The target is a DNA-binding protein of the MmcQ/YjbR family from Fimbriimonas ginsengisoli.

Target sequence: MDSVNSHFPTIQAHCLSKPNAYEDYPWGDTVWKVKPKDKIFCFGGVDSDKITVKATQDEQAALTQLPGIVPAPYLARHGWISVDLAEPQNAEMALELIDRSYELVVSPPKKSKVHPQPS

Starting minibinder sequence: NNEEEDEAIRAFLRFLRYNALYARIAKELAEEEGDDAAFRFYRDLRRQFRASYDYYADLLDRR

In silico complex, binder last:
Amino acid sequence: MDSVNSHFPTIQAHCLSKPNAYEDYPWGDTVWKVKPKDKIFCFGGVDSDKITVKATQDEQAALTQLPGIVPAPYLARHGWISVDLAEPQNAEMALELIDRSYELVVSPPKKSKVHPQPS
Amino acid sequence: NNEEEDEAIRAFLRFLRYNALYARIAKELAEEEGDDAAFRFYRDLRRQFRASYDYYADLLDRR
């Protein structure tokens, strides 16, 4: 039974409460984005018990030790995590994790290095 | 049996959709970093996930 643990209304309302936040449906999947750069700060939670959000690398290292939180594919080096809301503790933390992701997306750490010399 | 196959396709569609979104974010970060090779890699990866999604979504609609 998919969509049984529907945290979606709570997640949706919280994401949309953030300043300049809006909802988009790139393939019928719900994403929440923030203007002016139209960056995604949260997605998932409709037909899946998981949301994906940004954290710092230090926060990711701590959070992924908890059940149901794993590094997001392709985005691990940027602190993104996948959070399974079927874990009640994760569902309780979800709003704080969304707030944190929003803050990081809107105001990236001032050490955003664009290095012309890759290794 | 068709119901089990349809559920497997739906699960795969969710996998494809999330990976396309992961790849989109990775592409945007590569662009911000000026990493052209990573940008092209994730752009192409996202395109591949989208093409596969479209294929299986169409397959599901025809069943």

All structures and binding outcomes described here come from computation, and none from experiment.

## Design 1: Y22->H

Binder Y22, on the first helix, lies against target F43, T52, A72, P73, Y74 and L75 and hydrogen bonds to T52. With histidine here, predicted binding is stronger, and this design becomes the current lead.

H22 gives up A72 and L75 but keeps the other contacts, including the hydrogen bond. The smaller polar ring may let the helix settle more comfortably. Elsewhere, binder A26 reaches target Y74 and binder E33 hydrogen bonds to target H78, while binder Y18 and A20 lose some packing.

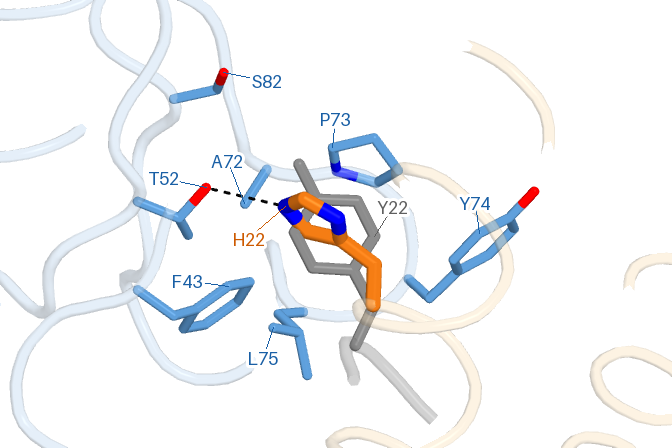
Y22->H among target F43, T52, P73 and Y74, with the old side chain in gray, the new one in orange and target residues in blue. Each close-up shows one of several predicted models, with close polar atoms joined by dashes; the description keeps to bonds found in a majority of the models.

## Design 2: R17->K

Binder R17, also on the first helix, rests on target D29 and forms salt bridges with D29 and D47. Lysine is predicted to be tolerated, with no clear gain, so the current lead stands.

K17 lies against target W27 and D29 without either salt bridge, and binder A20 and Y53 also meet W27. Either those ion pairs contribute little, or the added packing makes up for them.

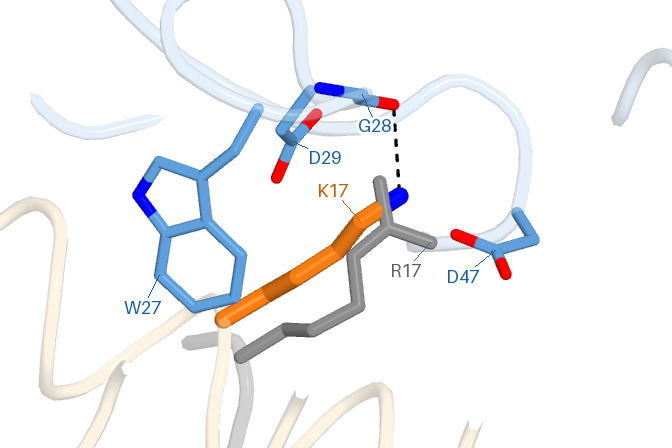
R17->K beside target W27, D29 and D47.

## Design 3: A26->V/Y42->F

Binder A26 on the first helix and Y42 on the second both touch target Y74. The design is predicted to bind worse than the current lead and is dropped.

The model finds no reliable placement for the binder, so there are no new contacts to interpret. A branched valine could crowd Y74, or the lost hydroxyl could matter, but the two effects cannot be separated.

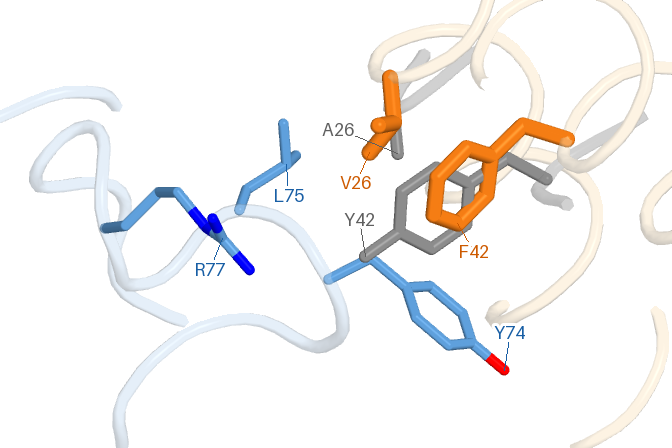
A26->V/Y42->F with target Y74, L75 and R77.

## Design 4: R14->H/L21->W/E33->L

All three positions are on the binder's first helix. R14 touches target D47, L21 covers target D29, V31 and F43, and E33 forms a salt bridge with target R77 and a hydrogen bond with H78. Together the changes are predicted to be damaging, and none is kept.

W21 adds target P26 and W27 and a hydrogen bond to D29. However, H14 only grazes D47, L33 hardly reaches H78, and binder A26 leaves target Y74. These losses may outweigh the larger footprint, or the indole may itself be too bulky.

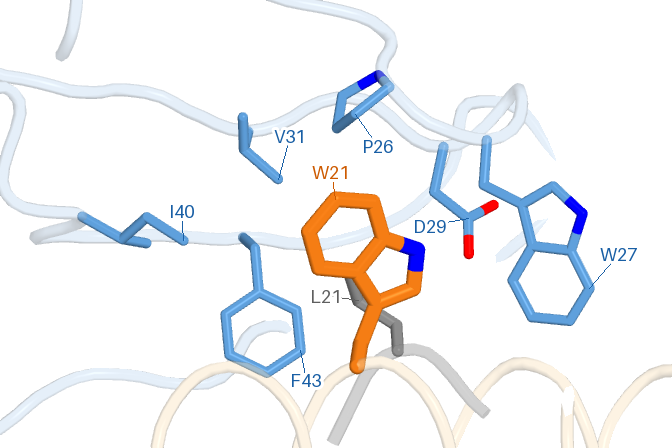
L21->W near target P26, W27, D29, V31 and F43.

## Design 5: I25->V/Q48->A

Binder I25, on the first helix, sits on a hydrophobic patch formed by target I40, F43 and L75. Q48, on the second, makes no lasting contact with the target. The pair is predicted to be advantageous, and both changes enter the current lead.

V25 keeps F43 and L75 but releases I40, A48 stays clear of the target, and binder A20 and Y53 gain contact with target W27. A shorter hydrophobic side chain may seat the helix better, and alanine may stabilize the second helix. Neither change can be credited alone.

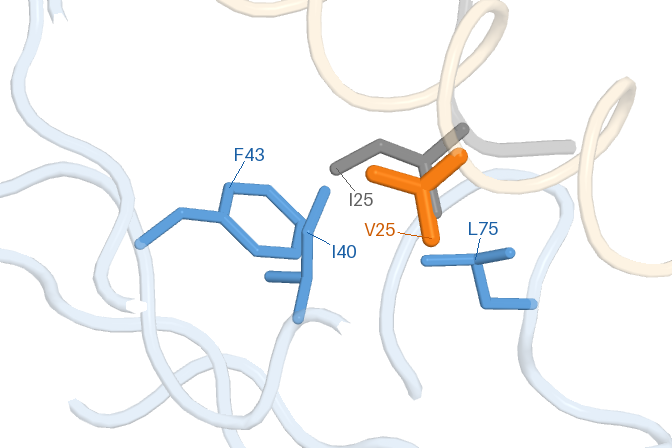
I25->V against target I40, F43 and L75.

## Design 6: R17->Y/E33->S

Binder R17 makes salt bridges with target D29 and D47, while binder E33 pairs with target R77 and hydrogen bonds to H78. Predicted binding is weaker with both replaced, so the current lead keeps them.

Y17 touches only target W27, S33 has no consistent partner, and binder Y53 slips off W27. Lysine lost the position 17 salt bridges without a predicted penalty, so their absence is an incomplete explanation. Removing the positive charge altogether, or shortening residue 33 at the same time, may be the cost.

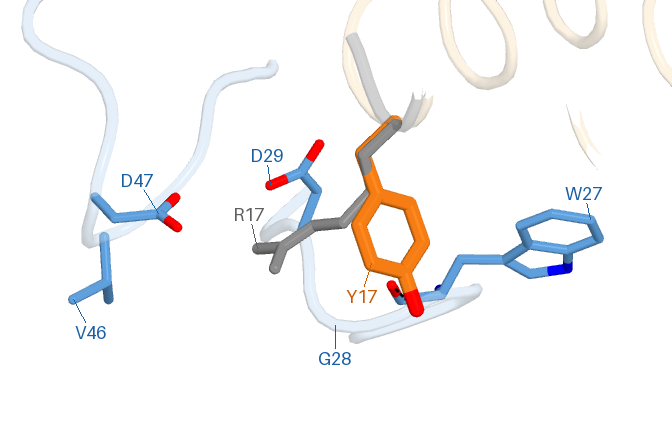
R17->Y near target W27, D29 and D47.

## Design 7: Y53->H

Binder Y53, on the second helix, leans on target W27. Histidine leaves predicted binding essentially level, and the change is not adopted.

H53 touches the same tryptophan, which suggests that this contact does not need tyrosine's larger ring or its hydroxyl.

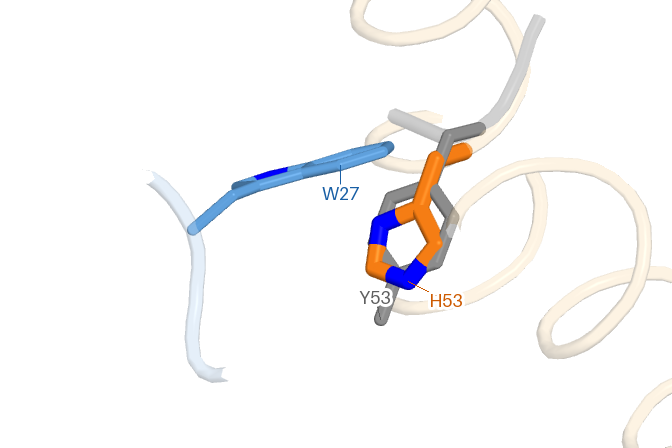
Y53->H next to target W27.

## Design 8: V25->T/Y53->R

Binder V25 rests on target F43 and L75, and binder Y53 on target W27. This design is predicted to bind worse and is set aside.

T25 keeps both partners and adds target W80, R53 still touches W27, and binder H22 gains target A72, so lost contacts do not explain the result. Threonine has roughly valine's shape but brings a hydroxyl into a hydrophobic patch, a plausible penalty. The arginine may also contribute.

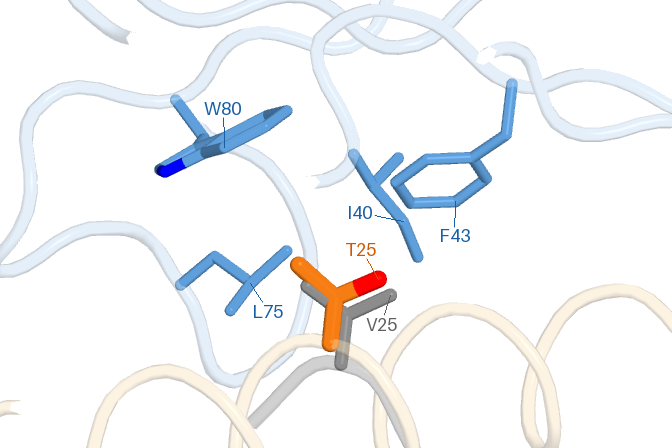
V25->T among target I40, F43, L75 and W80.

## Design 9: V25->I/E32->Y/A38->M

Binder V25 touches target F43 and L75, and binder E32, farther along the first helix, lies against target K39 in a salt bridge. A38, on the second helix, has no stable target contact. Predicted binding is much weaker, and the current lead is unchanged.

I25 regains target I40, Y32 merely brushes target K37 and K39, and M38 finds no partner. The return to isoleucine may undo some of design 5's gain. The lost salt bridge and the added bulk at positions 32 and 38 are also candidates.

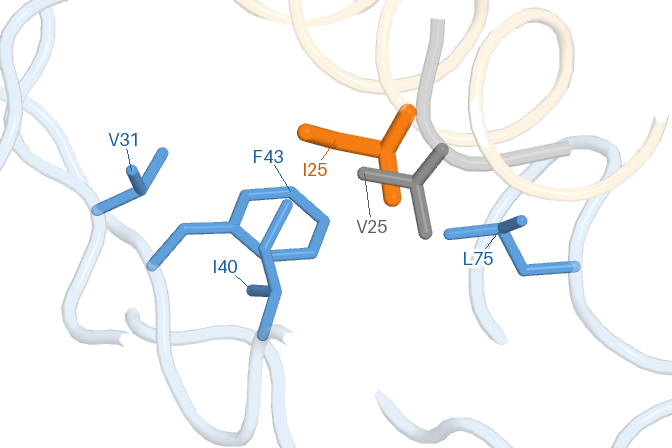
V25->I with target V31, I40, F43 and L75.

## Design 10: L21->M

Binder L21 lies against target D29 and F43 in the current lead. Methionine is predicted to bind better and is carried forward.

M21 holds both contacts and extends to target P26 and V31. Its flexible, unbranched chain probably follows this largely nonpolar surface more closely than leucine does. The tryptophan in design 4 reached these residues too, but it is rigid and much larger, and came with other changes.

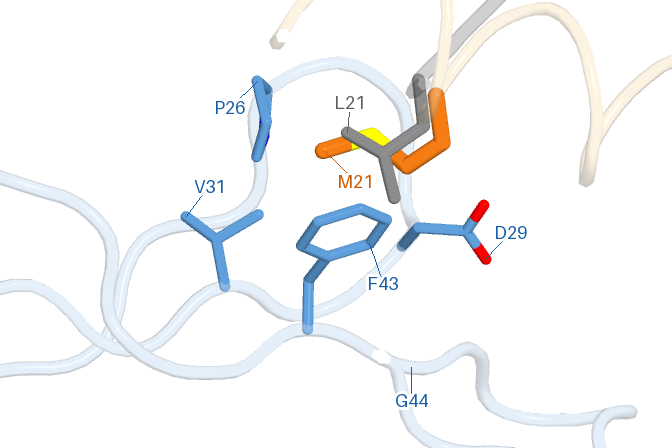
L21->M among target P26, D29, V31 and F43.

## Design 11: N19->V/L29->N/E33->Y

On the binder's first helix, N19 packs against and hydrogen bonds to target Y74, and L29 rests on target H78. E33 now only skims target R77 and H78. The combination is predicted to be severely damaging and is discarded.

V19 cannot make the side-chain hydrogen bond and scarcely touches Y74. N29 has only glancing contact with target L75, H78 and W80, although Y33 does settle against H78. Losing both a polar anchor and a hydrophobic contact is the likely cause, in unknown proportions.

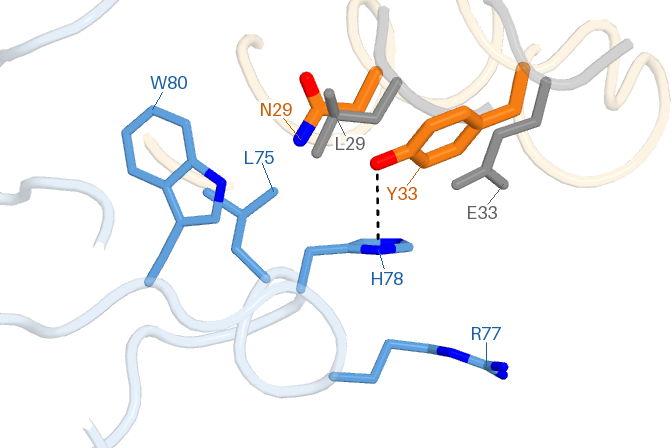
L29->N/E33->Y near target L75, R77, H78 and W80.

## Design 12: A20->V/L45->A

Binder A20 on the first helix touches target W27, and L45 on the second touches target Y74. Predicted binding is weaker, so neither change is retained.

V20 still meets W27, but A45 no longer reaches the target. Binder A23 picks up Y74, and binder E33 regains its salt bridge with target R77. These apparently do not replace leucine's cover over Y74, though crowding by valine could also play a part.

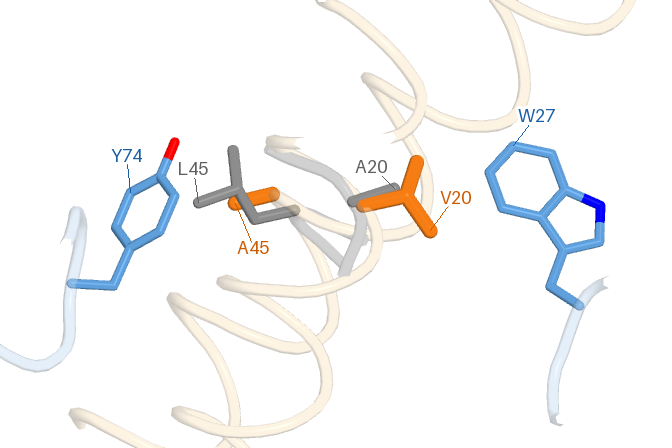
A20->V/L45->A with target W27 and Y74.

## Design 13: M21->L/H22->R/A48->Q

Binder M21 covers target P26, D29, V31 and F43. H22 sits against target F43, T52, P73 and Y74 and hydrogen bonds to T52, while A48 is away from the target. The design is predicted to bind far worse and goes no further.

No dependable bound arrangement emerges. L21 and Q48 both appeared in earlier designs that docked, so the main suspect is R22, a long charged chain in a site that has accepted rings. The two reversions may add to the loss.

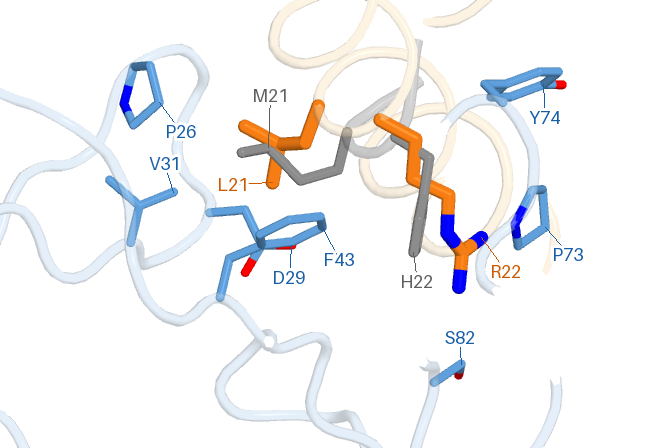
H22->R/M21->L near target D29, V31, F43, P73 and Y74.

## Design 14: R17->K

In the current lead, binder R17 lies on target W27, hydrogen bonds to its backbone and forms a salt bridge with target D29. Lysine is again predicted to be tolerated without improvement, and arginine stays.

K17 touches W27 and D29 but makes neither polar bond. As in design 2, a long, positively charged side chain seems sufficient, whatever its exact pairing.

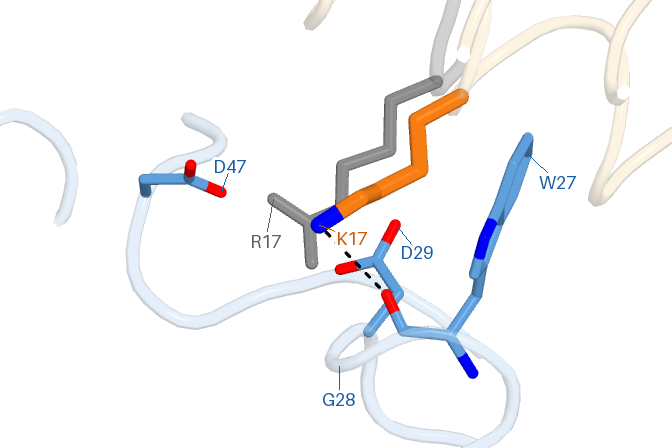
R17->K alongside target W27, G28, D29 and D47.

## Design 15: L29->R

Binder L29 rests against target H78. With arginine in its place, predicted binding is far weaker, and the current lead keeps leucine.

R29 still touches H78 and binder A26 gains target L75, while binder R17 loses its salt bridge with target D29. These modest shifts do not account for so large a drop. A charge may be poorly accommodated near target L75, H78 and W80. A preference for a nonpolar residue would also fit the asparagine result in design 11.

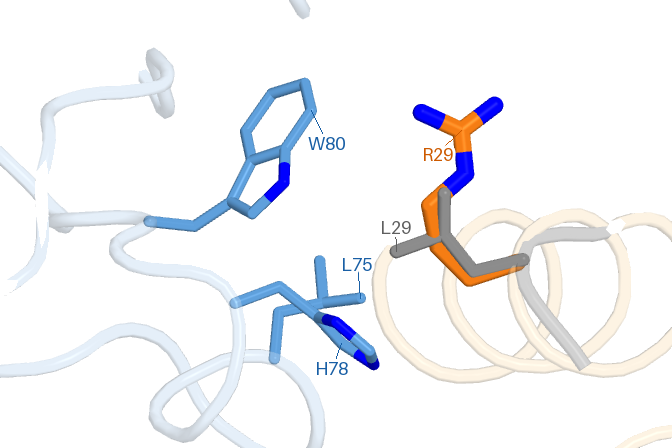
L29->R beside target L75, H78 and W80.

## Design 16: R24->Y/E32->Q/Y53->H

Binder R24, on the first helix, touches target P26 and sits close to the like charge of target K33. Binder E32 forms a salt bridge with target K39, and binder Y53 leans on target W27. The set is predicted to be advantageous, and all three changes join the current lead.

Y24 keeps P26 without the charge conflict, Q32 only brushes target K37, D38 and K39, and H53 has no persistent contact. Binder V25 and E28 now reach target I40, and binder L29 reaches target W80. Relief of repulsion and closer packing are plausible reasons, especially as Y53->H was neutral alone, but position 24 is not tested separately. The K39 salt bridge appears dispensable here.

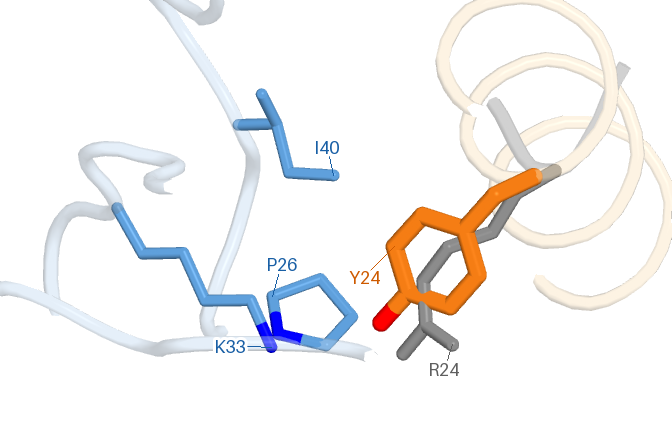
R24->Y near target P26, K33 and I40.

## Design 17: E33->N

Binder E33 makes only marginal contact with target H78 in the current lead. Asparagine makes no appreciable difference to predicted binding and is not adopted.

N33 has no regular target partner, consistent with this position contributing little to the present interface.

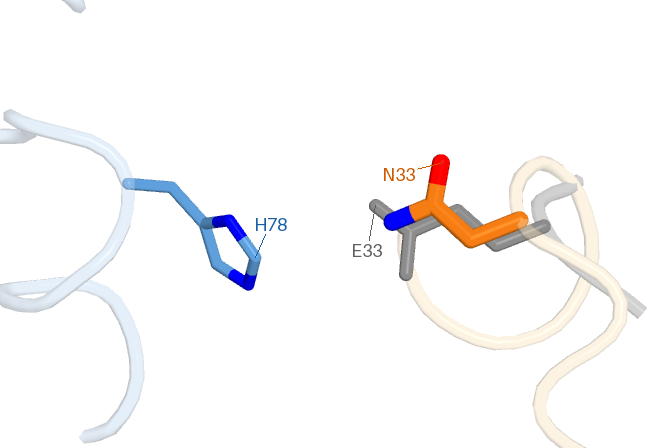
E33->N near target H78.

## What the predictions favor

The best design overall is design 16, which differs from the start by L21->M/Y22->H/R24->Y/I25->V/E32->Q/Q48->A/Y53->H. It is predicted to bind far better than the starting binder, and its interface is modelled with confidence.

Final sequence: NNEEEDEAIRAFLRFLRYNAMHAYVAKELAEQEGDDAAFRFYRDLRRAFRASHDYYADLLDRR

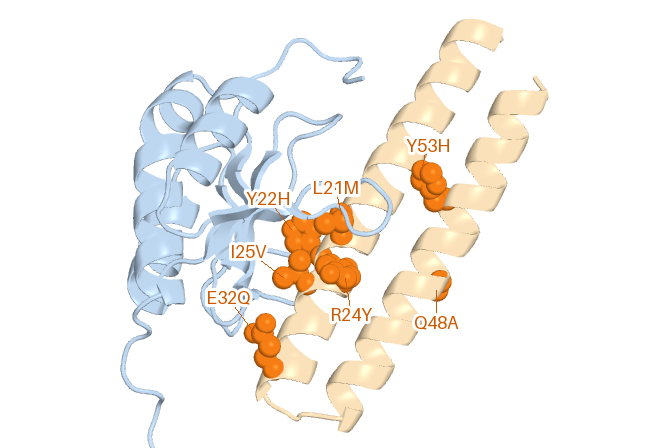
The final complex, with the target in pale blue, the binder in pale orange and side chains that differ from the start as orange spheres.

The predictions favor a first helix that lays modestly sized side chains around target F43. The clearest preferences, each from a single change, are flexible methionine at binder position 21, histidine hydrogen bonded to target T52 at 22, and leucine over arginine at 29, beside target W80. Combined changes support a small hydrophobic residue at 25, against target I40, F43 and L75, and an uncharged ring at 24, against target P26.

Target Y74 is enclosed by binder N19, H22, Y42, L45 and F49, and the models favor preserving both this packing and the N19 hydrogen bond. Binder Y18 hydrogen bonds to target S82 and binder R50 lies on target W27, though neither was varied. Position 17, near target D29 and D47, accepts arginine or lysine, while 33 and 53 allow some latitude.

Avoid arginine at binder position 29. On the less direct evidence of combined changes, also avoid arginine at 22, polar side chains at 25 or 29, a positive charge facing target K33, and shortening L45. Extra contacts alone do not ensure stronger predicted binding, and the models appear to value well-fitted packing above any single salt bridge.